# Designing a minibinder against Melghirimyces MutT

A site that mixes hydrophobic and charged groups poses a chemical problem: a binder has to cover the former without stripping water from the latter and leaving them unpaired. On the mutator protein MutT from Melghirimyces, the site considered here combined exposed strands with an adjoining helix and acidic loops.

Target sequence: MGDYRLPISVKGVLLDASDRICLLKNERNQWELPGGRLERGESPEQALVREIREELGIQVLISHLLDTWIFEVLPGKEVLIVTYRCYWDGEGQIERSEEHEALEWFSLDDLKGIEFPDGYQKAVQKSLDR

Starting 64-residue minibinder: MSRKEYRRNILIDVLRELLKQVPYYSKAEIRDQLQDAQEFAKRHKINDPEVKELMKEVEEALSQ

Computed backbone of the complex, before any changes:
Amino acid sequence: MGDYRLPISVKGVLLDASDRICLLKNERNQWELPGGRLERGESPEQALVREIREELGIQVLISHLLDTWIFEVLPGKEVLIVTYRCYWDGEGQIERSEEHEALEWFSLDDLKGIEFPDGYQKAVQKSLDR
Amino acid sequence: MSRKEYRRNILIDVLRELLKQVPYYSKAEIRDQLQDAQEFAKRHKINDPEVKELMKEVEEALSQ
């Protein structure tokens, strides 16, 4: 019997004042929510704030947990995704980090035409049900 | 909506969710998030009475 062990990634549904949602395009040309790997010594909320600062150059506040799900990122590679609702204060300029191919803000209508993982789509929907 | 009103609404939402979490999360985790909200309010000069009351409610709940 082996323990089920997987890395943890923390992701944010980040809405701006116009209800647009921030997505990042990774090196595999796939859209994803901003966020990244949980590291030793930090809470999931701390990790998300750190990752968004690194990826977008902005400060956010974490509101609440939306969902958790297991994502098979590549064949045989699973990650536990922990997704939070968060807010950007509108101060500063968003700057995409070099590790992502694109950064875009999508209106809710435009998002319907964008393919991205079901688990992220469900988290976005839960943020709207509030 | 003005930027100050938007930021006030953010604080209200964050603090209400935080108050719901107090019975279920460690006091250190709740205090850390409260400190983030307090810093946000200070940085943006939000002096709203409802924000102040919610912060007080979280502090009081932490002392329980």

All structures and binding effects below were predicted by computation, and none was measured. Each variant was built on the current lead, initially the starting design, and its mutations were kept only if it ranked higher.

## The edges of the site

E17->Y changed a glutamate in binder helix 1 that lay against target H64 and formed a salt bridge with target R130. The variant ranked level with the start and was not kept. The tyrosine hydrogen-bonded to target E45 and rested on target S63 and H64, while binder Y25 also engaged E45. Contacts lost by binder D13 and V14 may have offset these gains.

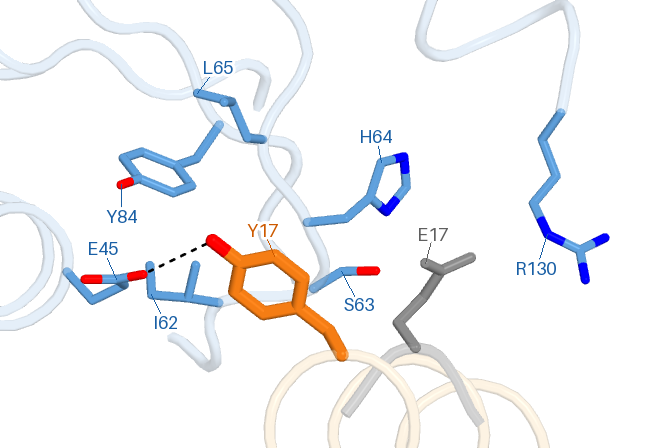
E17->Y near target E45, S63, H64 and R130, with the old side chain in gray, the new one in orange and target residues in blue. These views use one predicted model apiece and draw its polar contacts as dashes; the text goes by what most predictions agree on, which may be fewer bonds.

Y25->R and R43->K came together. The binder's loop tyrosine had grazed target E45, and its helix 2 arginine had paired with target D89. This variant ranked higher and became the current lead. Binder R25 formed a salt bridge with target E45, and K43 preserved the one with target D89. The added charge pair was the likelier cause, although neither mutation was tested alone.

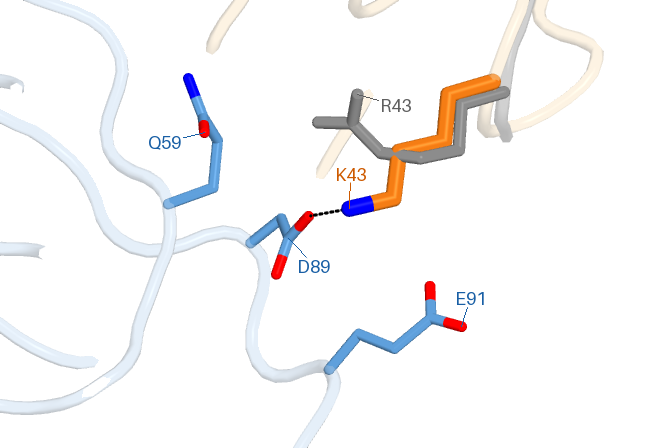
R43->K beside target Q59, D89 and E91.

## Around the target's D89 loop

R3->I replaced a helix 1 arginine that had no consistent target contact. It was predicted to be tolerated, with no gain, so the lead stood. The isoleucine only brushed target D89, suggesting a peripheral position.

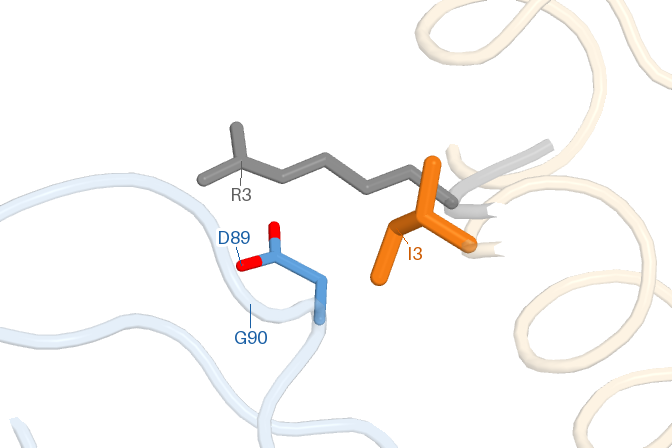
R3->I near target D89 and G90.

One turn along, R7->L removed an arginine that hydrogen-bonded to the backbone of target D89 and paired with target E91. The mutation was computed to be highly unfavorable. The binder could no longer be placed reliably on the target, probably because leucine offers neither a side-chain hydrogen-bond donor nor a positive charge to this acidic loop.

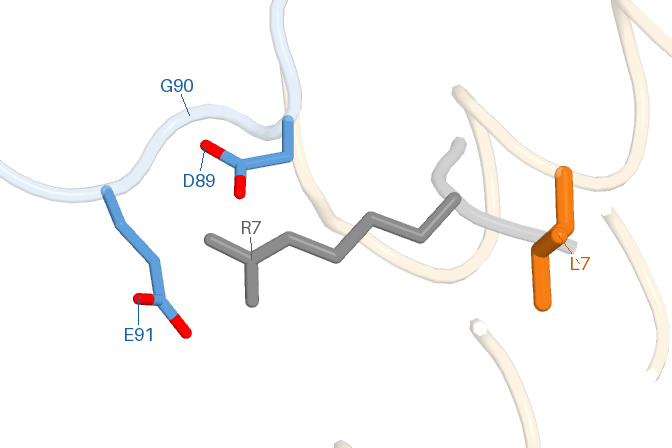
R7->L with target D89, G90 and E91.

E17->F and H44->I altered the glutamate against target H64 and a helix 2 histidine that hydrogen-bonded to target D89 while lying against it and E91. The variant ranked lower. Phenylalanine kept the H64 contact, but isoleucine scarcely reached D89. Losing the histidine's interactions may have outweighed a new salt bridge from binder R7 to target D89, though either mutation could have contributed.

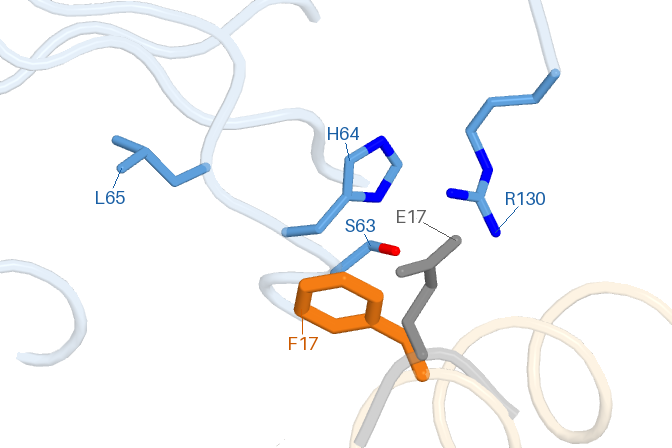
E17->F near target S63, H64 and R130.

## The strand face around target Y87

The next variant combined Y6->H, D13->N and H44->F. In helix 1, Y6 had touched target A17 and bonded to the backbone of target W88, and D13 had hydrogen-bonded to target S63 and Y87. Binder H44 had bonded to target D89. The set was predicted to be damaging. Binder N13 still held target Y87 and F44 still lay on the acidic loop, but the bonds to target W88, S63 and D89 disappeared, as did binder R7's salt bridge. The accumulated polar losses were a plausible cause.

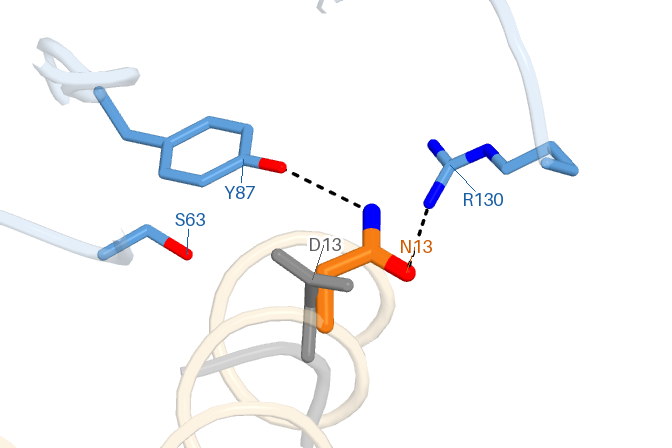
D13->N with target S63, Y87 and R130.

D13->R, made alone, reversed the charge of the aspartate that bonded to target S63 and Y87. The ranking was essentially unchanged, and the lead kept D13. Arginine lay against Y87 without either hydrogen bond, which suggested that those bonds were not essential.

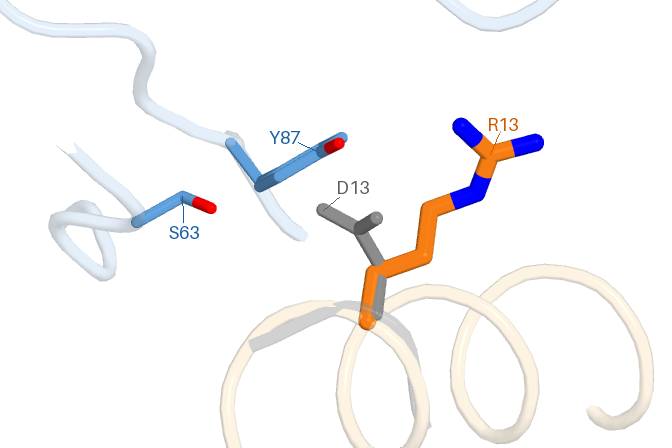
D13->R beside target S63 and Y87.

I10->V shortened a helix 1 side chain resting on target Y87. It was computed to be neutral and was not adopted. Valine maintained the contact, and binder D13 gained a salt bridge with target R130. A smaller branched hydrophobic residue apparently covered the ring well enough.

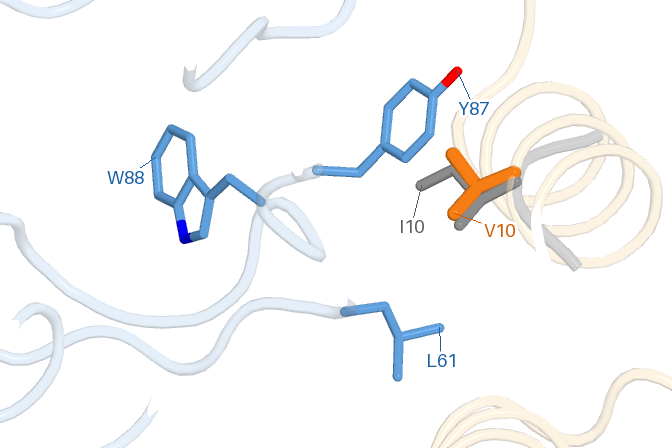
I10->V among target L61, Y87 and W88.

D13->E, E17->I and A37->D changed, respectively, the partner of target S63 and Y87, the residue against target H64, and a helix 2 alanine at the fringe of target L61. Together they ranked below the current lead. Binder E13 paired with target R85 and R130 and still bonded to Y87, while binder I17 stayed on H64 and Q33 lost contact with target E45. Placing the D37 carboxylate near a leucine may have been costly, but this was not isolated.

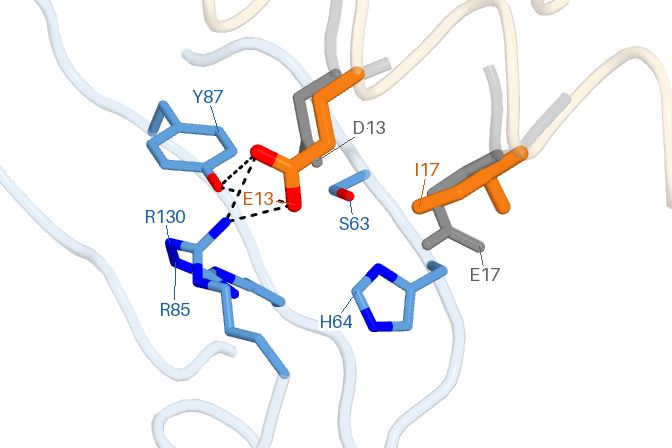
D13->E and E17->I with target S63, H64, R85, Y87 and R130.

## Target L61 and the adjoining helix

D36->L replaced a helix 2 aspartate that made only glancing contact with target L61. The variant ranked far higher and took over as the current lead. Leucine settled against V49 in the target helix, and binder E17 and E29 gained contacts with target S63 and S43, respectively. Exchanging a charge for a nonpolar group probably made this hydrophobic patch easier to bury.

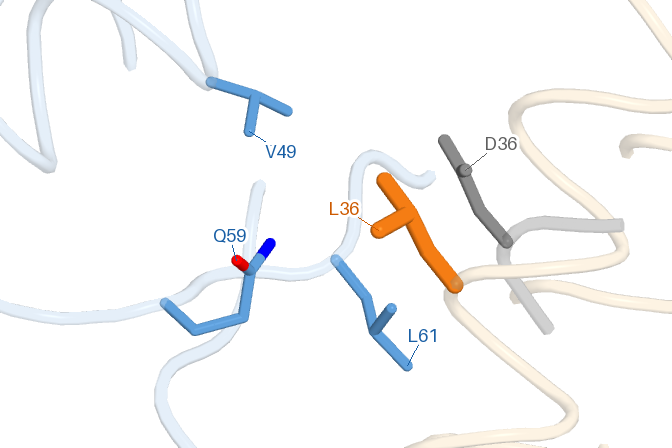
D36->L near target V49, Q59 and L61.

L11->F enlarged a helix 1 leucine that just reached target L61. This was predicted to be severely damaging, and no dependable binding arrangement emerged. So marginal a contact did not explain the result, although the ring may have disrupted packing between the binder's own helices.

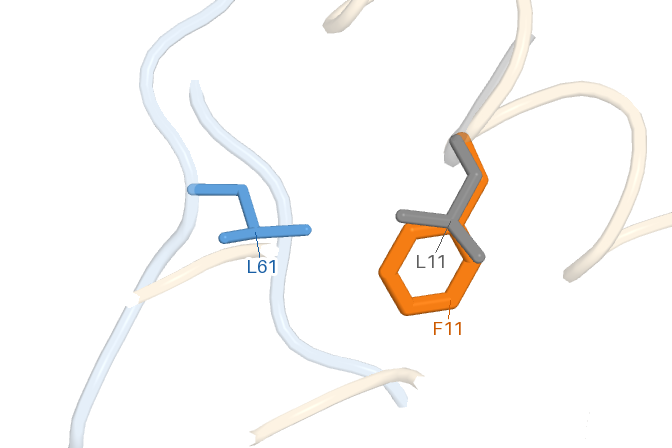
L11->F beside target L61.

Q21->M in helix 1 accompanied E29->V and D32->E in helix 2. The glutamine had skimmed target E45 and S63, the glutamate had rested on target S43, and the aspartate on target Q46. The combination was computed to be favorable, and all three mutations entered the lead. Binder M21 and V29 touched the target only lightly, while E32 added a hydrogen bond to Q46. Glutamate's longer reach may have helped, as may removing an acid near target E45, but their shares could not be separated.

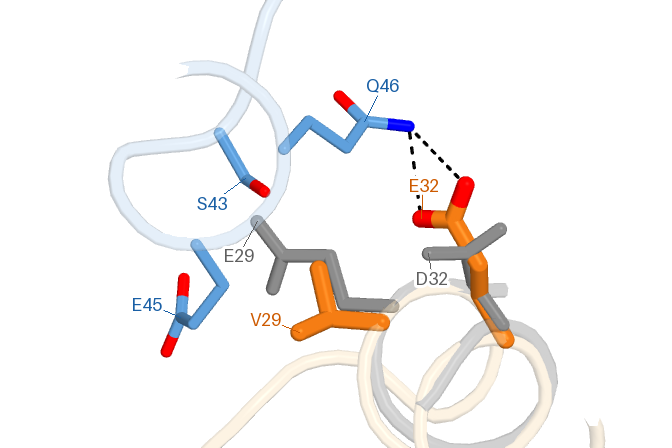
D32->E and E29->V with target S43, E45 and Q46.

## The binder helices over the target strands

I10->R put a charge in place of the isoleucine on target Y87. The variant ranked far lower. Arginine still touched the ring, but binder D13 lost its contacts with target S63 and Y87. Since D13's hydrogen bonds had been dispensable earlier, crowding and partial burial of the new charge seemed likelier causes than those lost bonds alone.

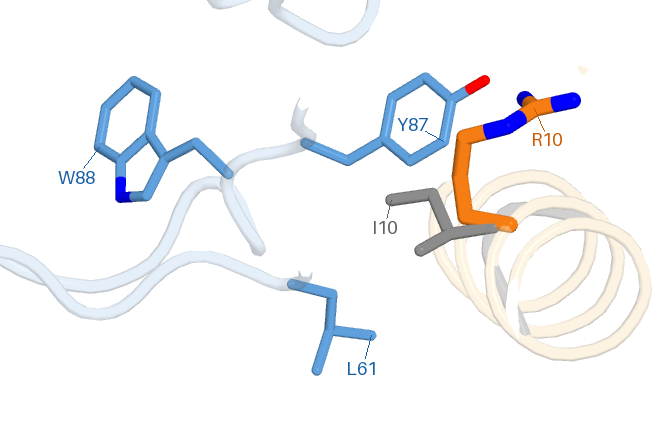
I10->R among target L61, Y87 and W88.

E17->P, L36->P and E39->Y were made together. Binder E17 had contacted target S63 and H64, L36 lay only loosely by target V49, Q59 and L61 in this lead, and E39 had grazed Q59. The result was computed to be strongly unfavorable. Binder P17 kept only H64, P36 skimmed L61 and Y39 found no steady partner. Binder K43 lost its salt bridge with target D89, and R7 traded its backbone bond there for a salt bridge. Proline lacks the amide hydrogen that helices rely on, so both may have been distorted.

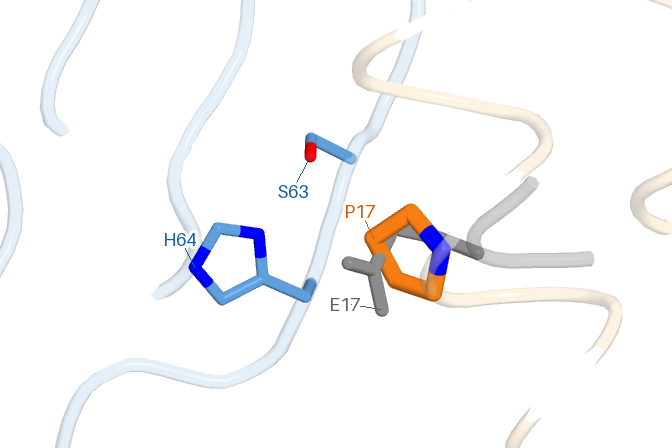
E17->P beside target S63 and H64.

Another variant joined E17->H and E32->Q, at the contacts with target S63, H64 and Q46, to F40->W, where a helix 2 phenylalanine lay on target L61 and D89. It ranked lower. Binder H17 added a bond to the backbone of S63, Q32 retained its bond to Q46, and W40 extended to target Y87 and W88. These richer contacts did not account for the drop.

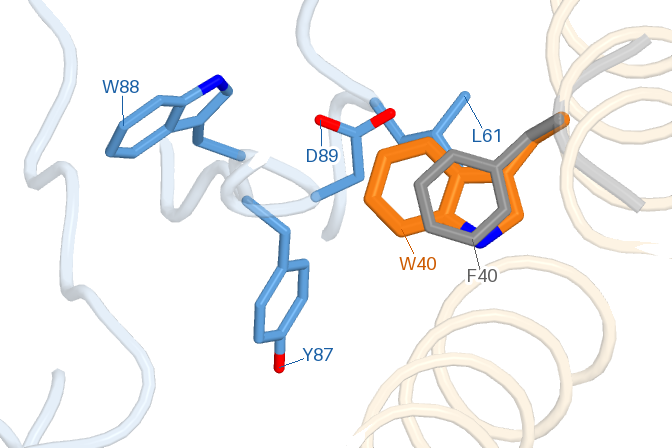
F40->W with target L61, Y87, W88 and D89.

V14->M, R25->L and F40->L changed the helix 1 valine on target L61 and Y87, the arginine paired with target E45, and the phenylalanine on target L61 and D89. The trio was predicted to be very damaging, leaving the binder's position uncertain. Reshaping the hydrophobic center while removing a salt bridge was plausibly too disruptive, though no single mutation could be blamed.

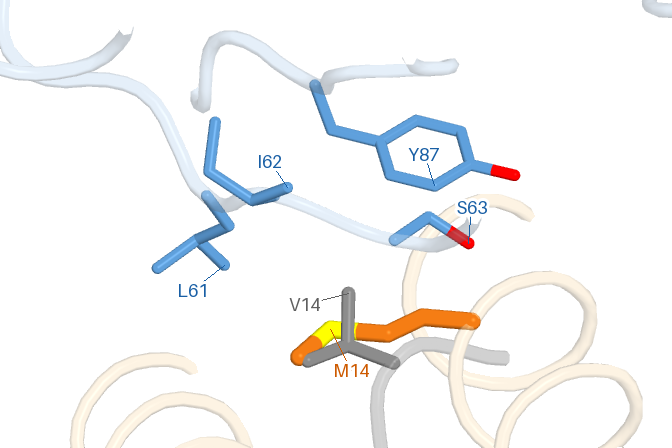
V14->M among target L61, I62, S63 and Y87.

E17->G removed the side chain lying against target S63 and H64. It was predicted to be advantageous and was kept. Glycine itself hardly met the target, but binder V14 reached target S63, R25 hydrogen-bonded to target Y84, and V29 settled on target S43, while binder Q33 left target E45. The freed space may have allowed closer seating, despite glycine's usual cost in a helix. Tyrosine had been tolerated here in the starting design, perhaps because its added contacts paid for its bulk.

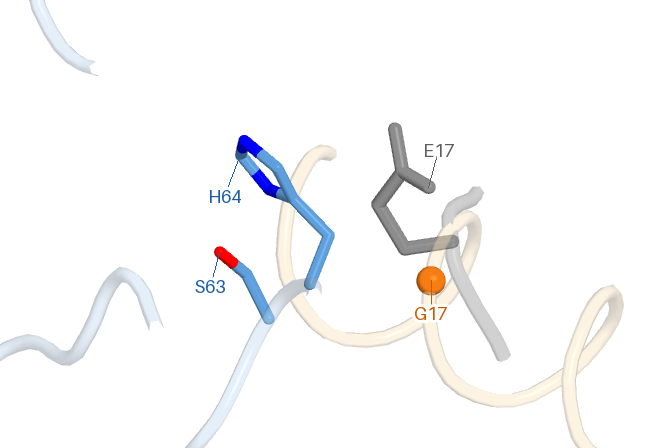
E17->G beside target S63 and H64.

## The interface as a whole

The best design carried E17->G, Q21->M, Y25->R, E29->V, D32->E, D36->L and R43->K. It ranked far above the start, and its interface was predicted with confidence.

Final sequence: MSRKEYRRNILIDVLRGLLKMVPYRSKAVIREQLQLAQEFAKKHKINDPEVKELMKEVEEALSQ

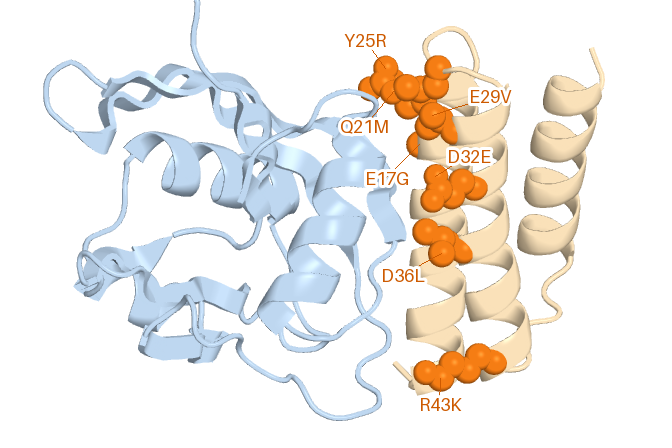
The final complex, with the target in pale blue, the binder in pale orange and side chains that differ from the start as orange spheres.

The predictions favored a nonpolar center, with compact branched residues at binder positions 10 and 14 over target Y87 and L61, phenylalanine at 40 on L61, and leucine at 36 toward target V49. Around it, they favored positive charges and hydrogen-bond donors facing the target's acids: binder R7, K43 and H44 at the D89 loop, and R25 at target E45. Binder E32 offered a hydrogen bond to target Q46, and glycine was the preferred residue tried at 17. Single mutations supported the choices at 7, 10, 17 and 36, whereas the rest relied on modelled contacts and combined changes.

The predictions argued against leucine at binder position 7, arginine at 10, phenylalanine at 11 and aspartate at 36, and, less directly, against prolines in the helices or nonpolar replacements for H44. Extra contacts alone were no assurance of better predicted binding.